# Antibody Fv mutations at the interface with a Halorussus DUF7344 protein

Target, a DUF7344 domain-containing protein from Halorussus: MSNTDSDAEMYEWNGGPNLGTMNDSTLNQAFDLLRNQRRRYVLKTLHTEPETVFSVDKIADNVLTHDPEAGDRDSVLVDLHHKILPRLADESIIDFDARTGTVRYRGGELVDDLLVTLTE

Starting Fv: VH: QVQLEQSGAEVKKPGSSVKVSCKASGPSVLVYFISWVRQAPGQGLEWMGRIYLLDGTANYAQKFQGRVTFTADKSTATSYMELRSLKSEDTAVYYCARLRPKDGSFTMDVWGLGTTVTVSS VL: DIVMTQSPLSLPVIPGEPASISCRSSQSLLLSDGDNLLDWYLQKPGQSPQLLIYLASKRASGVPDRFSGSGSGTDFTLTISRVEAEDVGVYYCLQNLDTASLTFGGGTKLEIK

The site comprised helical residues around His47, Thr48 and Asp112 to Thr119, an acidic loop containing Pro50 and Thr52, and a stretch from Arg104 to Arg106. Antibody residues are marked HC (heavy chain) or LC (light chain) and numbered sequentially along each chain; unmarked residues belong to the target.

All structures and binding effects described here were predicted computationally, not measured. Each mutant was built on and compared with the baseline, the best design up to that point.

## HC Asp103 to Met and LC Leu37 to Tyr

This pair was predicted to be deleterious. In the baseline, HC Asp103 in CDR-H3 made a salt bridge and backbone hydrogen bonds with Arg106, while LC Leu37 in CDR-L1 packed against Thr52. The mutant could not be placed reliably, leaving both lost charge and added bulk as possible causes.

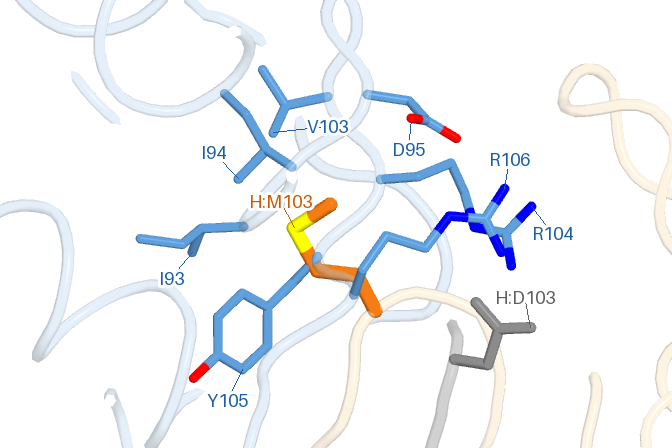
HC Asp103 to Met, overlaid on the baseline pose near Arg104, Tyr105 and Arg106, with the old side chain gray, the new one orange and target residues blue. Only one of the repeated predictions is pictured each time, with dashes for its possible hydrogen bonds; some don't hold up in repeat predictions, and the text doesn't count them.

## HC Asp103 to Ser and LC Leu97 to Phe

Predicted affinity fell with these mutations. Serine could not supply the charge that paired with Arg106, and phenylalanine enlarged a CDR-L3 residue that had made a backbone hydrogen bond to Thr52. No dependable pose emerged, and neither mutation could be singled out.

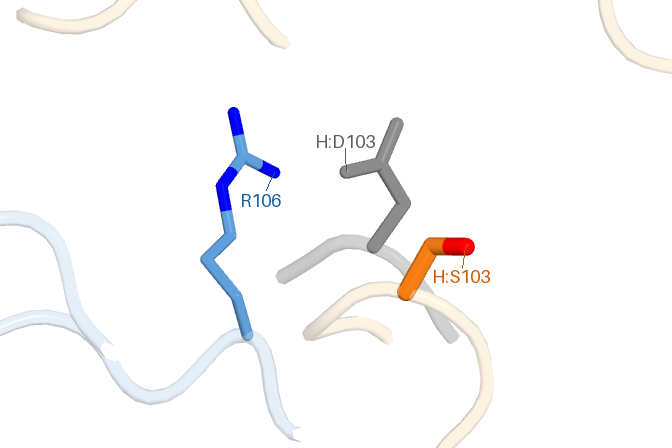
HC Asp103 to Ser, shown with Arg106.

## HC Pro101 to Tyr

This CDR-H3 mutation was expected to enhance affinity greatly. Like proline, tyrosine packed against Tyr105, but it also reached Pro50 and hydrogen-bonded to the Glu51 backbone. HC Gly104 gained a backbone hydrogen bond with Arg106, while HC Arg50 lost its contact with Pro50. Added contact or release of proline's backbone constraint may have contributed. The mutant became the baseline.

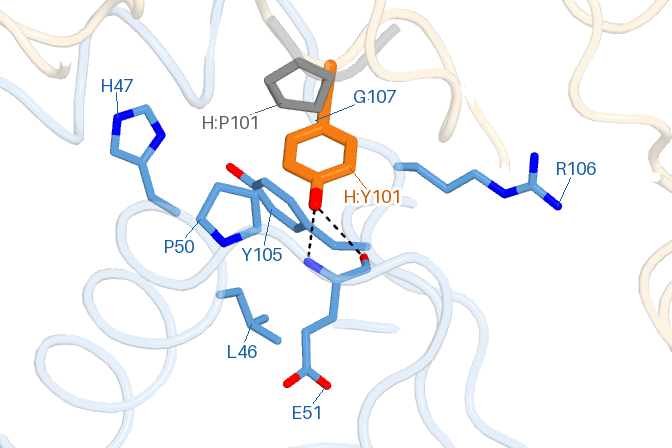
HC Pro101 to Tyr, shown with Pro50, Glu51 and Tyr105.

## LC Leu31 to Tyr and LC Thr99 to Arg

Together, these mutations were expected to hurt substantially. LC Leu31 in CDR-L1 had rested against Thr52 and Arg104, and LC Thr99 in CDR-L3 had hydrogen-bonded to the Pro50 backbone. Either larger side chain might have crowded the interface, but the modelled pose was too uncertain to tell.

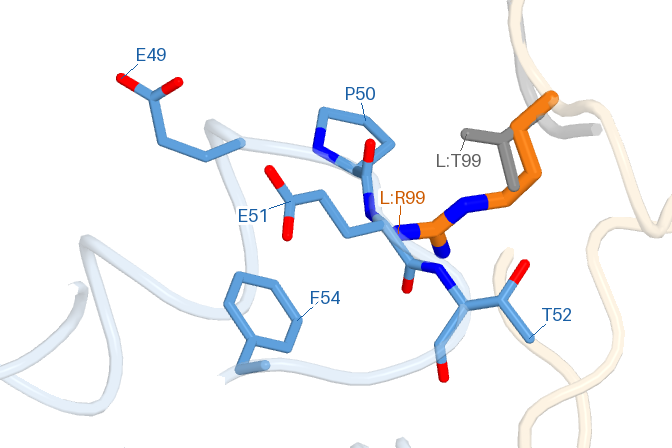
LC Thr99 to Arg, overlaid on the baseline pose near Glu49, Pro50 and Glu51.

## LC Leu37 to Met and LC Asp98 to Asn

The combination was predicted to be beneficial. Methionine preserved the packing against Thr52. In CDR-L3, LC Asp98 had lacked a stable target contact, whereas asparagine settled against Pro50, and LC Thr99 gained a backbone hydrogen bond there. Removing a negative charge near Glu49 and Glu51 plausibly eased this approach, although the mutations were not separated. Both were carried forward.

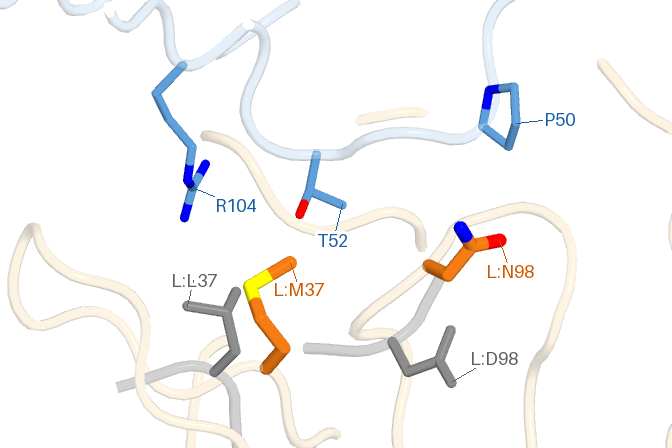
LC Leu37 to Met and LC Asp98 to Asn, shown with Pro50, Thr52 and Arg104.

## HC Pro27 to Lys and HC Ser28 to Asn

Predicted affinity rose with this CDR-H1 pair. Proline had packed against Tyr11; lysine instead formed salt bridges with Glu109 and Asp113. Asparagine kept serine's hydrogen bond to Asp113, added one to Asn18, and lay against Asp112 and Val116. At Asp112, a hydrogen bond from HC Tyr32 appeared as the HC Arg100 salt bridge disappeared. A cation and an amide appeared well suited to this acidic surface, and both entered the baseline.

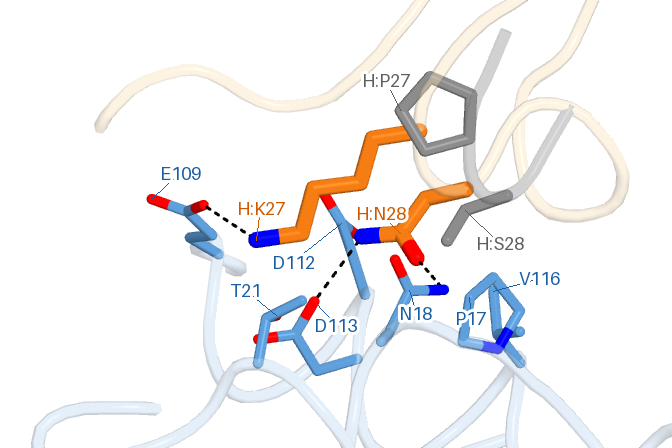
HC Pro27 to Lys and HC Ser28 to Asn, shown with Asn18, Glu109, Asp112, Asp113 and Val116.

## LC Thr99 to Ala

This mutation was predicted to be neutral. Alanine lost the hydroxyl's hydrogen bond to Pro50 but retained the packing and the bond between backbones. The hydroxyl thus seemed dispensable, though renewed contacts from HC Arg100 to Asp112 and HC Asp103 to Arg106 may have compensated. The baseline kept threonine.

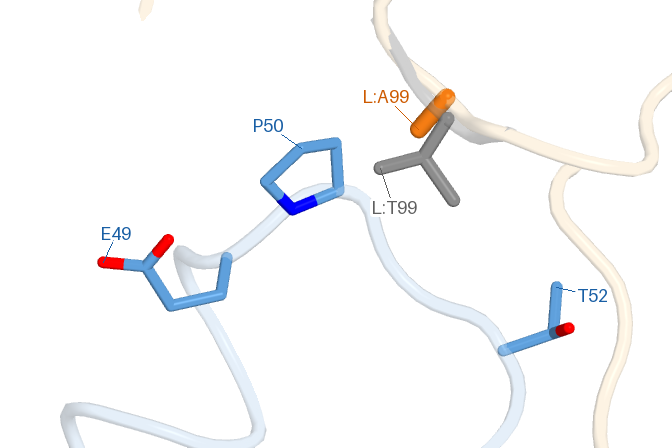
LC Thr99 to Ala, shown with Glu49, Pro50 and Thr52.

## HC Tyr101 to Val

Predicted affinity was essentially unchanged by this mutation. In this baseline, tyrosine's packing was confined to Tyr105. Valine preserved it and touched Gly107, while HC Phe106 also met Tyr105. An aromatic ring therefore seemed unnecessary, suggesting that the earlier gain owed something to removing proline. Tyrosine was retained.

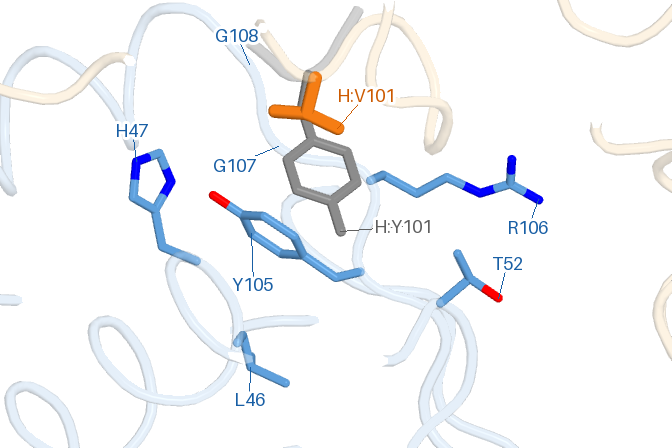
HC Tyr101 to Val, shown with Tyr105, Arg106 and Gly107.

## HC Tyr52 to Gln

This CDR-H2 mutation was expected to reduce affinity. The tyrosine ring had packed against His47 and Thr48, which glutamine only grazed. HC Phe33 also lost contact with Thr48, as did HC Asn28 and HC Val31 with Asp112. The broad ring probably helped seat the neighboring loop as well.

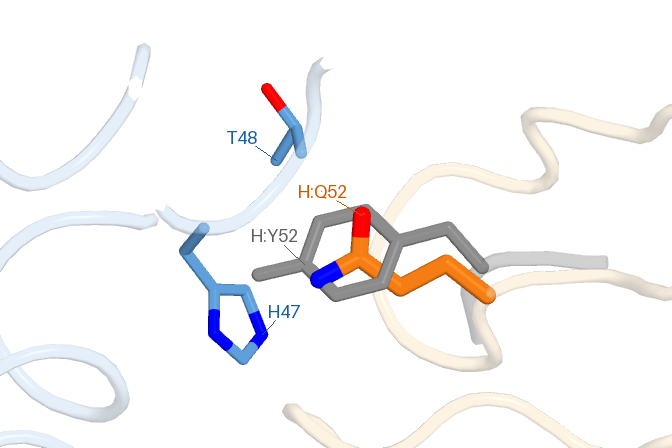
HC Tyr52 to Gln, shown with His47 and Thr48.

## HC Leu54 to Ala and LC Thr99 to Ala

A strongly deleterious effect was predicted for this pair. HC Leu54 in CDR-H2 had packed against Thr119, and LC Thr99 against Pro50. The pose shifted, and neither alanine held a stable contact. Because LC Thr99 to Ala alone had been neutral, loss of the leucine's nonpolar surface was the likelier cause, although a joint effect remained possible.

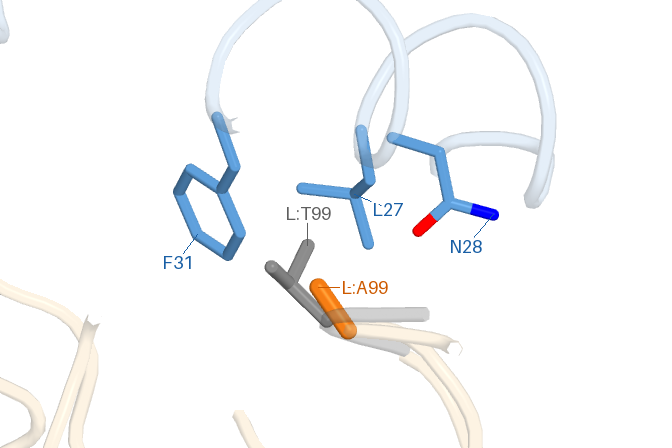
LC Thr99 to Ala, with the baseline Fv overlaid on the mutant pose near target Leu27, Asn28 and Phe31.

## HC Arg50 to Ser and LC Asn98 to Tyr

Predicted affinity fell sharply with these mutations. HC Arg50 in CDR-H2 had hydrogen-bonded to the Thr48 backbone, which serine was presumably too short to reach. Tyrosine merely brushed Pro50 and Thr52, whereas asparagine had packed against Pro50. HC Phe33 also lost its contact with Thr48. Either mutation could have loosened this region.

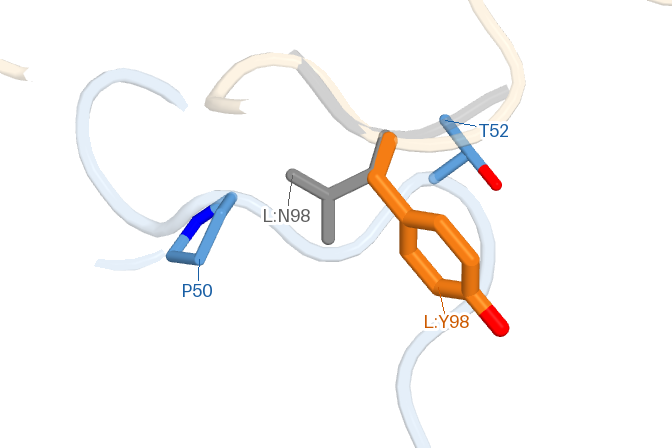
LC Asn98 to Tyr, shown with Pro50 and Thr52.

## HC Tyr52 to Ile and HC Gly104 to Trp

The pair was expected to hurt. Isoleucine made little contact with His47 and Thr48. In CDR-H3, tryptophan kept glycine's backbone hydrogen bonds and spread over Ile94, Asp95 and Arg104 to Arg106. However, hydrogen bonds from HC Tyr32, HC Arg50 and HC Asp103 disappeared. The new packing apparently did not offset these losses, and tryptophan's own effect remained unresolved.

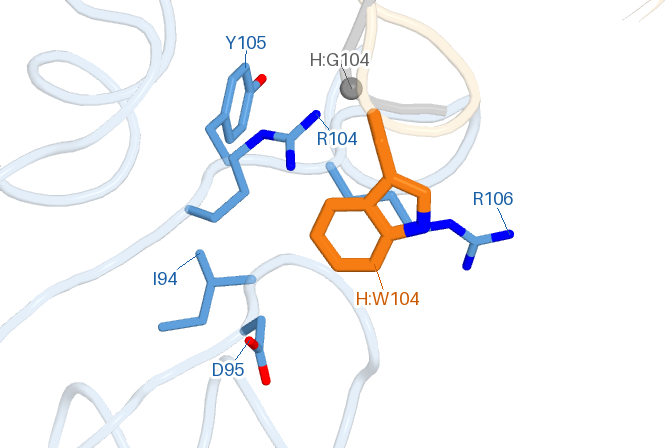
HC Gly104 to Trp, shown with Ile94, Asp95, Arg104, Tyr105 and Arg106.

## HC Asn28 to Met and LC Asn96 to Arg

These mutations were expected to reduce affinity markedly. Methionine retained contact with Val116 but lacked the amide that had bonded to Asn18 and Asp113. The pose moved, and the HC Lys27 salt bridges were lost. In CDR-L3, arginine, like asparagine, scarcely reached Thr52. Disruption of the CDR-H1 polar network offered a plausible explanation, without excluding a role for arginine.

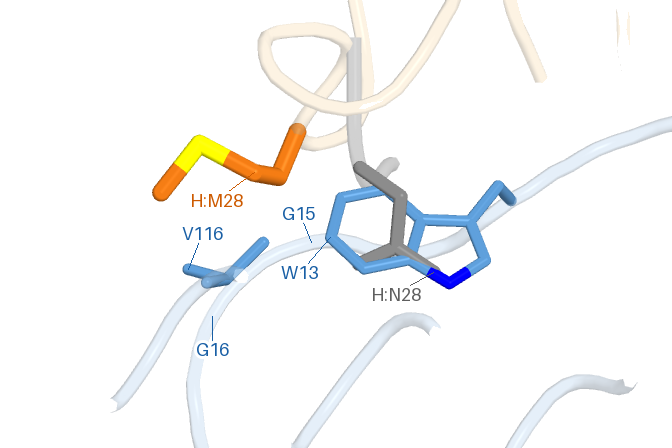
HC Asn28 to Met, with the baseline Fv overlaid on the mutant pose near Trp13, Gly15, Gly16 and Val116.

## HC Tyr52 to Leu

Leucine at this position was predicted to be deleterious. It lost tyrosine's packing against His47 and only skimmed Thr48, although HC Arg100 regained its salt bridge with Asp112. Hydrophobicity alone seemed insufficient without the ring's shape and reach.

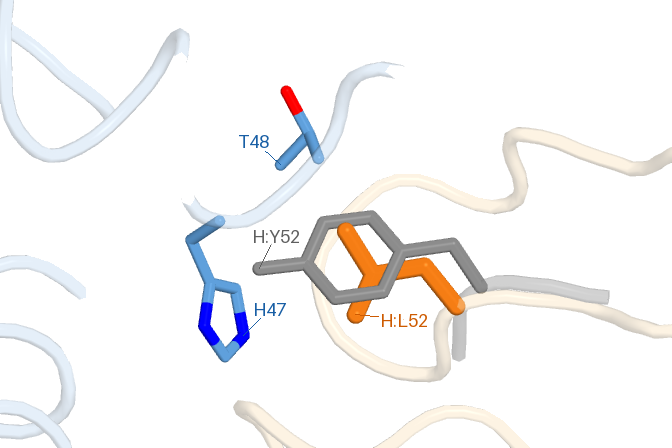
HC Tyr52 to Leu, shown with His47 and Thr48.

## HC Tyr52 to Lys and HC Asp103 to Ala

This combination was expected to hurt considerably. Lysine replaced the ring's packing with a hydrogen bond to Thr48, while HC Phe33 and HC Arg50 lost their contacts with that residue. Alanine kept aspartate's backbone hydrogen bond to Arg106 but removed a negative charge beside it. Both mutations may have contributed.

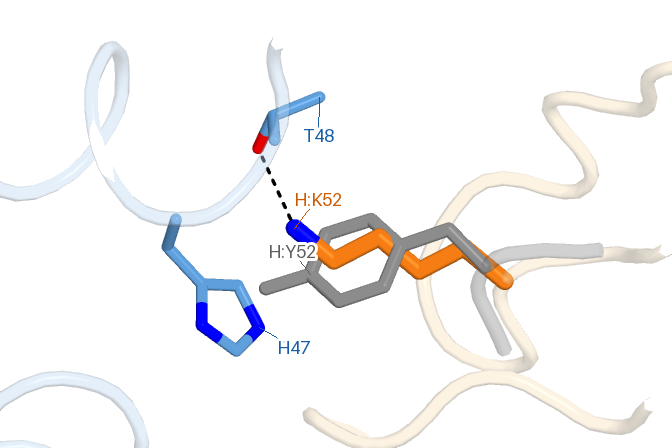
HC Tyr52 to Lys, shown with His47 and Thr48.

## Final design and preferences of the target

The best design combined HC Pro27 to Lys, HC Ser28 to Asn, HC Pro101 to Tyr, LC Leu37 to Met and LC Asp98 to Asn. Its predicted affinity was far above that of the starting Fv, and its interface was modelled with confidence.

Final Fv: VH: QVQLEQSGAEVKKPGSSVKVSCKASGKNVLVYFISWVRQAPGQGLEWMGRIYLLDGTANYAQKFQGRVTFTADKSTATSYMELRSLKSEDTAVYYCARLRYKDGSFTMDVWGLGTTVTVSS VL: DIVMTQSPLSLPVIPGEPASISCRSSQSLLLSDGDNMLDWYLQKPGQSPQLLIYLASKRASGVPDRFSGSGSGTDFTLTISRVEAEDVGVYYCLQNLNTASLTFGGGTKLEIK

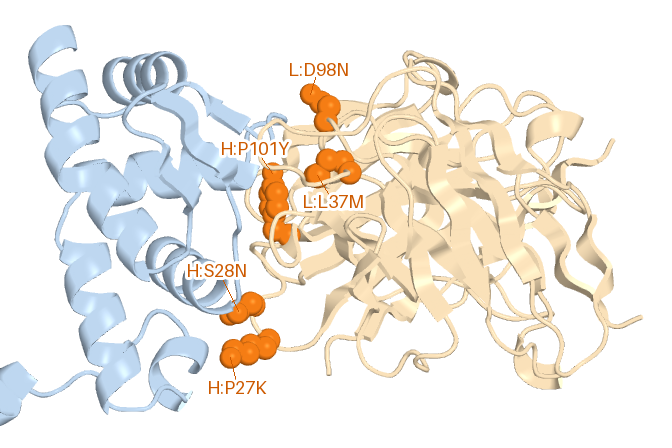
The final complex, with the target pale blue, the Fv pale orange and side chains differing from the start as orange spheres.

On the helical face, the predictions favored a cation at HC 27 for Glu109 and Asp113, together with an amide at HC 28 for Asn18 and Asp113. They favored tyrosine at HC 52 against His47 and Thr48 and, less directly, leucine at HC 54 against Thr119 and arginine at HC 50 for the Thr48 backbone. Against Tyr105, either tyrosine or valine served at HC 101.

Near Pro50 and Thr52, the predictions favored a neutral amide at LC 98 paired with methionine at LC 37, and accepted threonine or alanine at LC 99. Arg104 and Arg106 were met by the CDR-H3 backbone and by LC Asp33 and LC Asp35, whose salt bridges were present in both the starting and final designs but were never tested by mutation.

The predictions most clearly disfavored proline at HC 101 and nonaromatic replacements at HC 52. Removing HC Asp103 or introducing bulky residues into CDR-L1 and CDR-L3 also accompanied lower predicted affinity, although those mutations were examined only in pairs.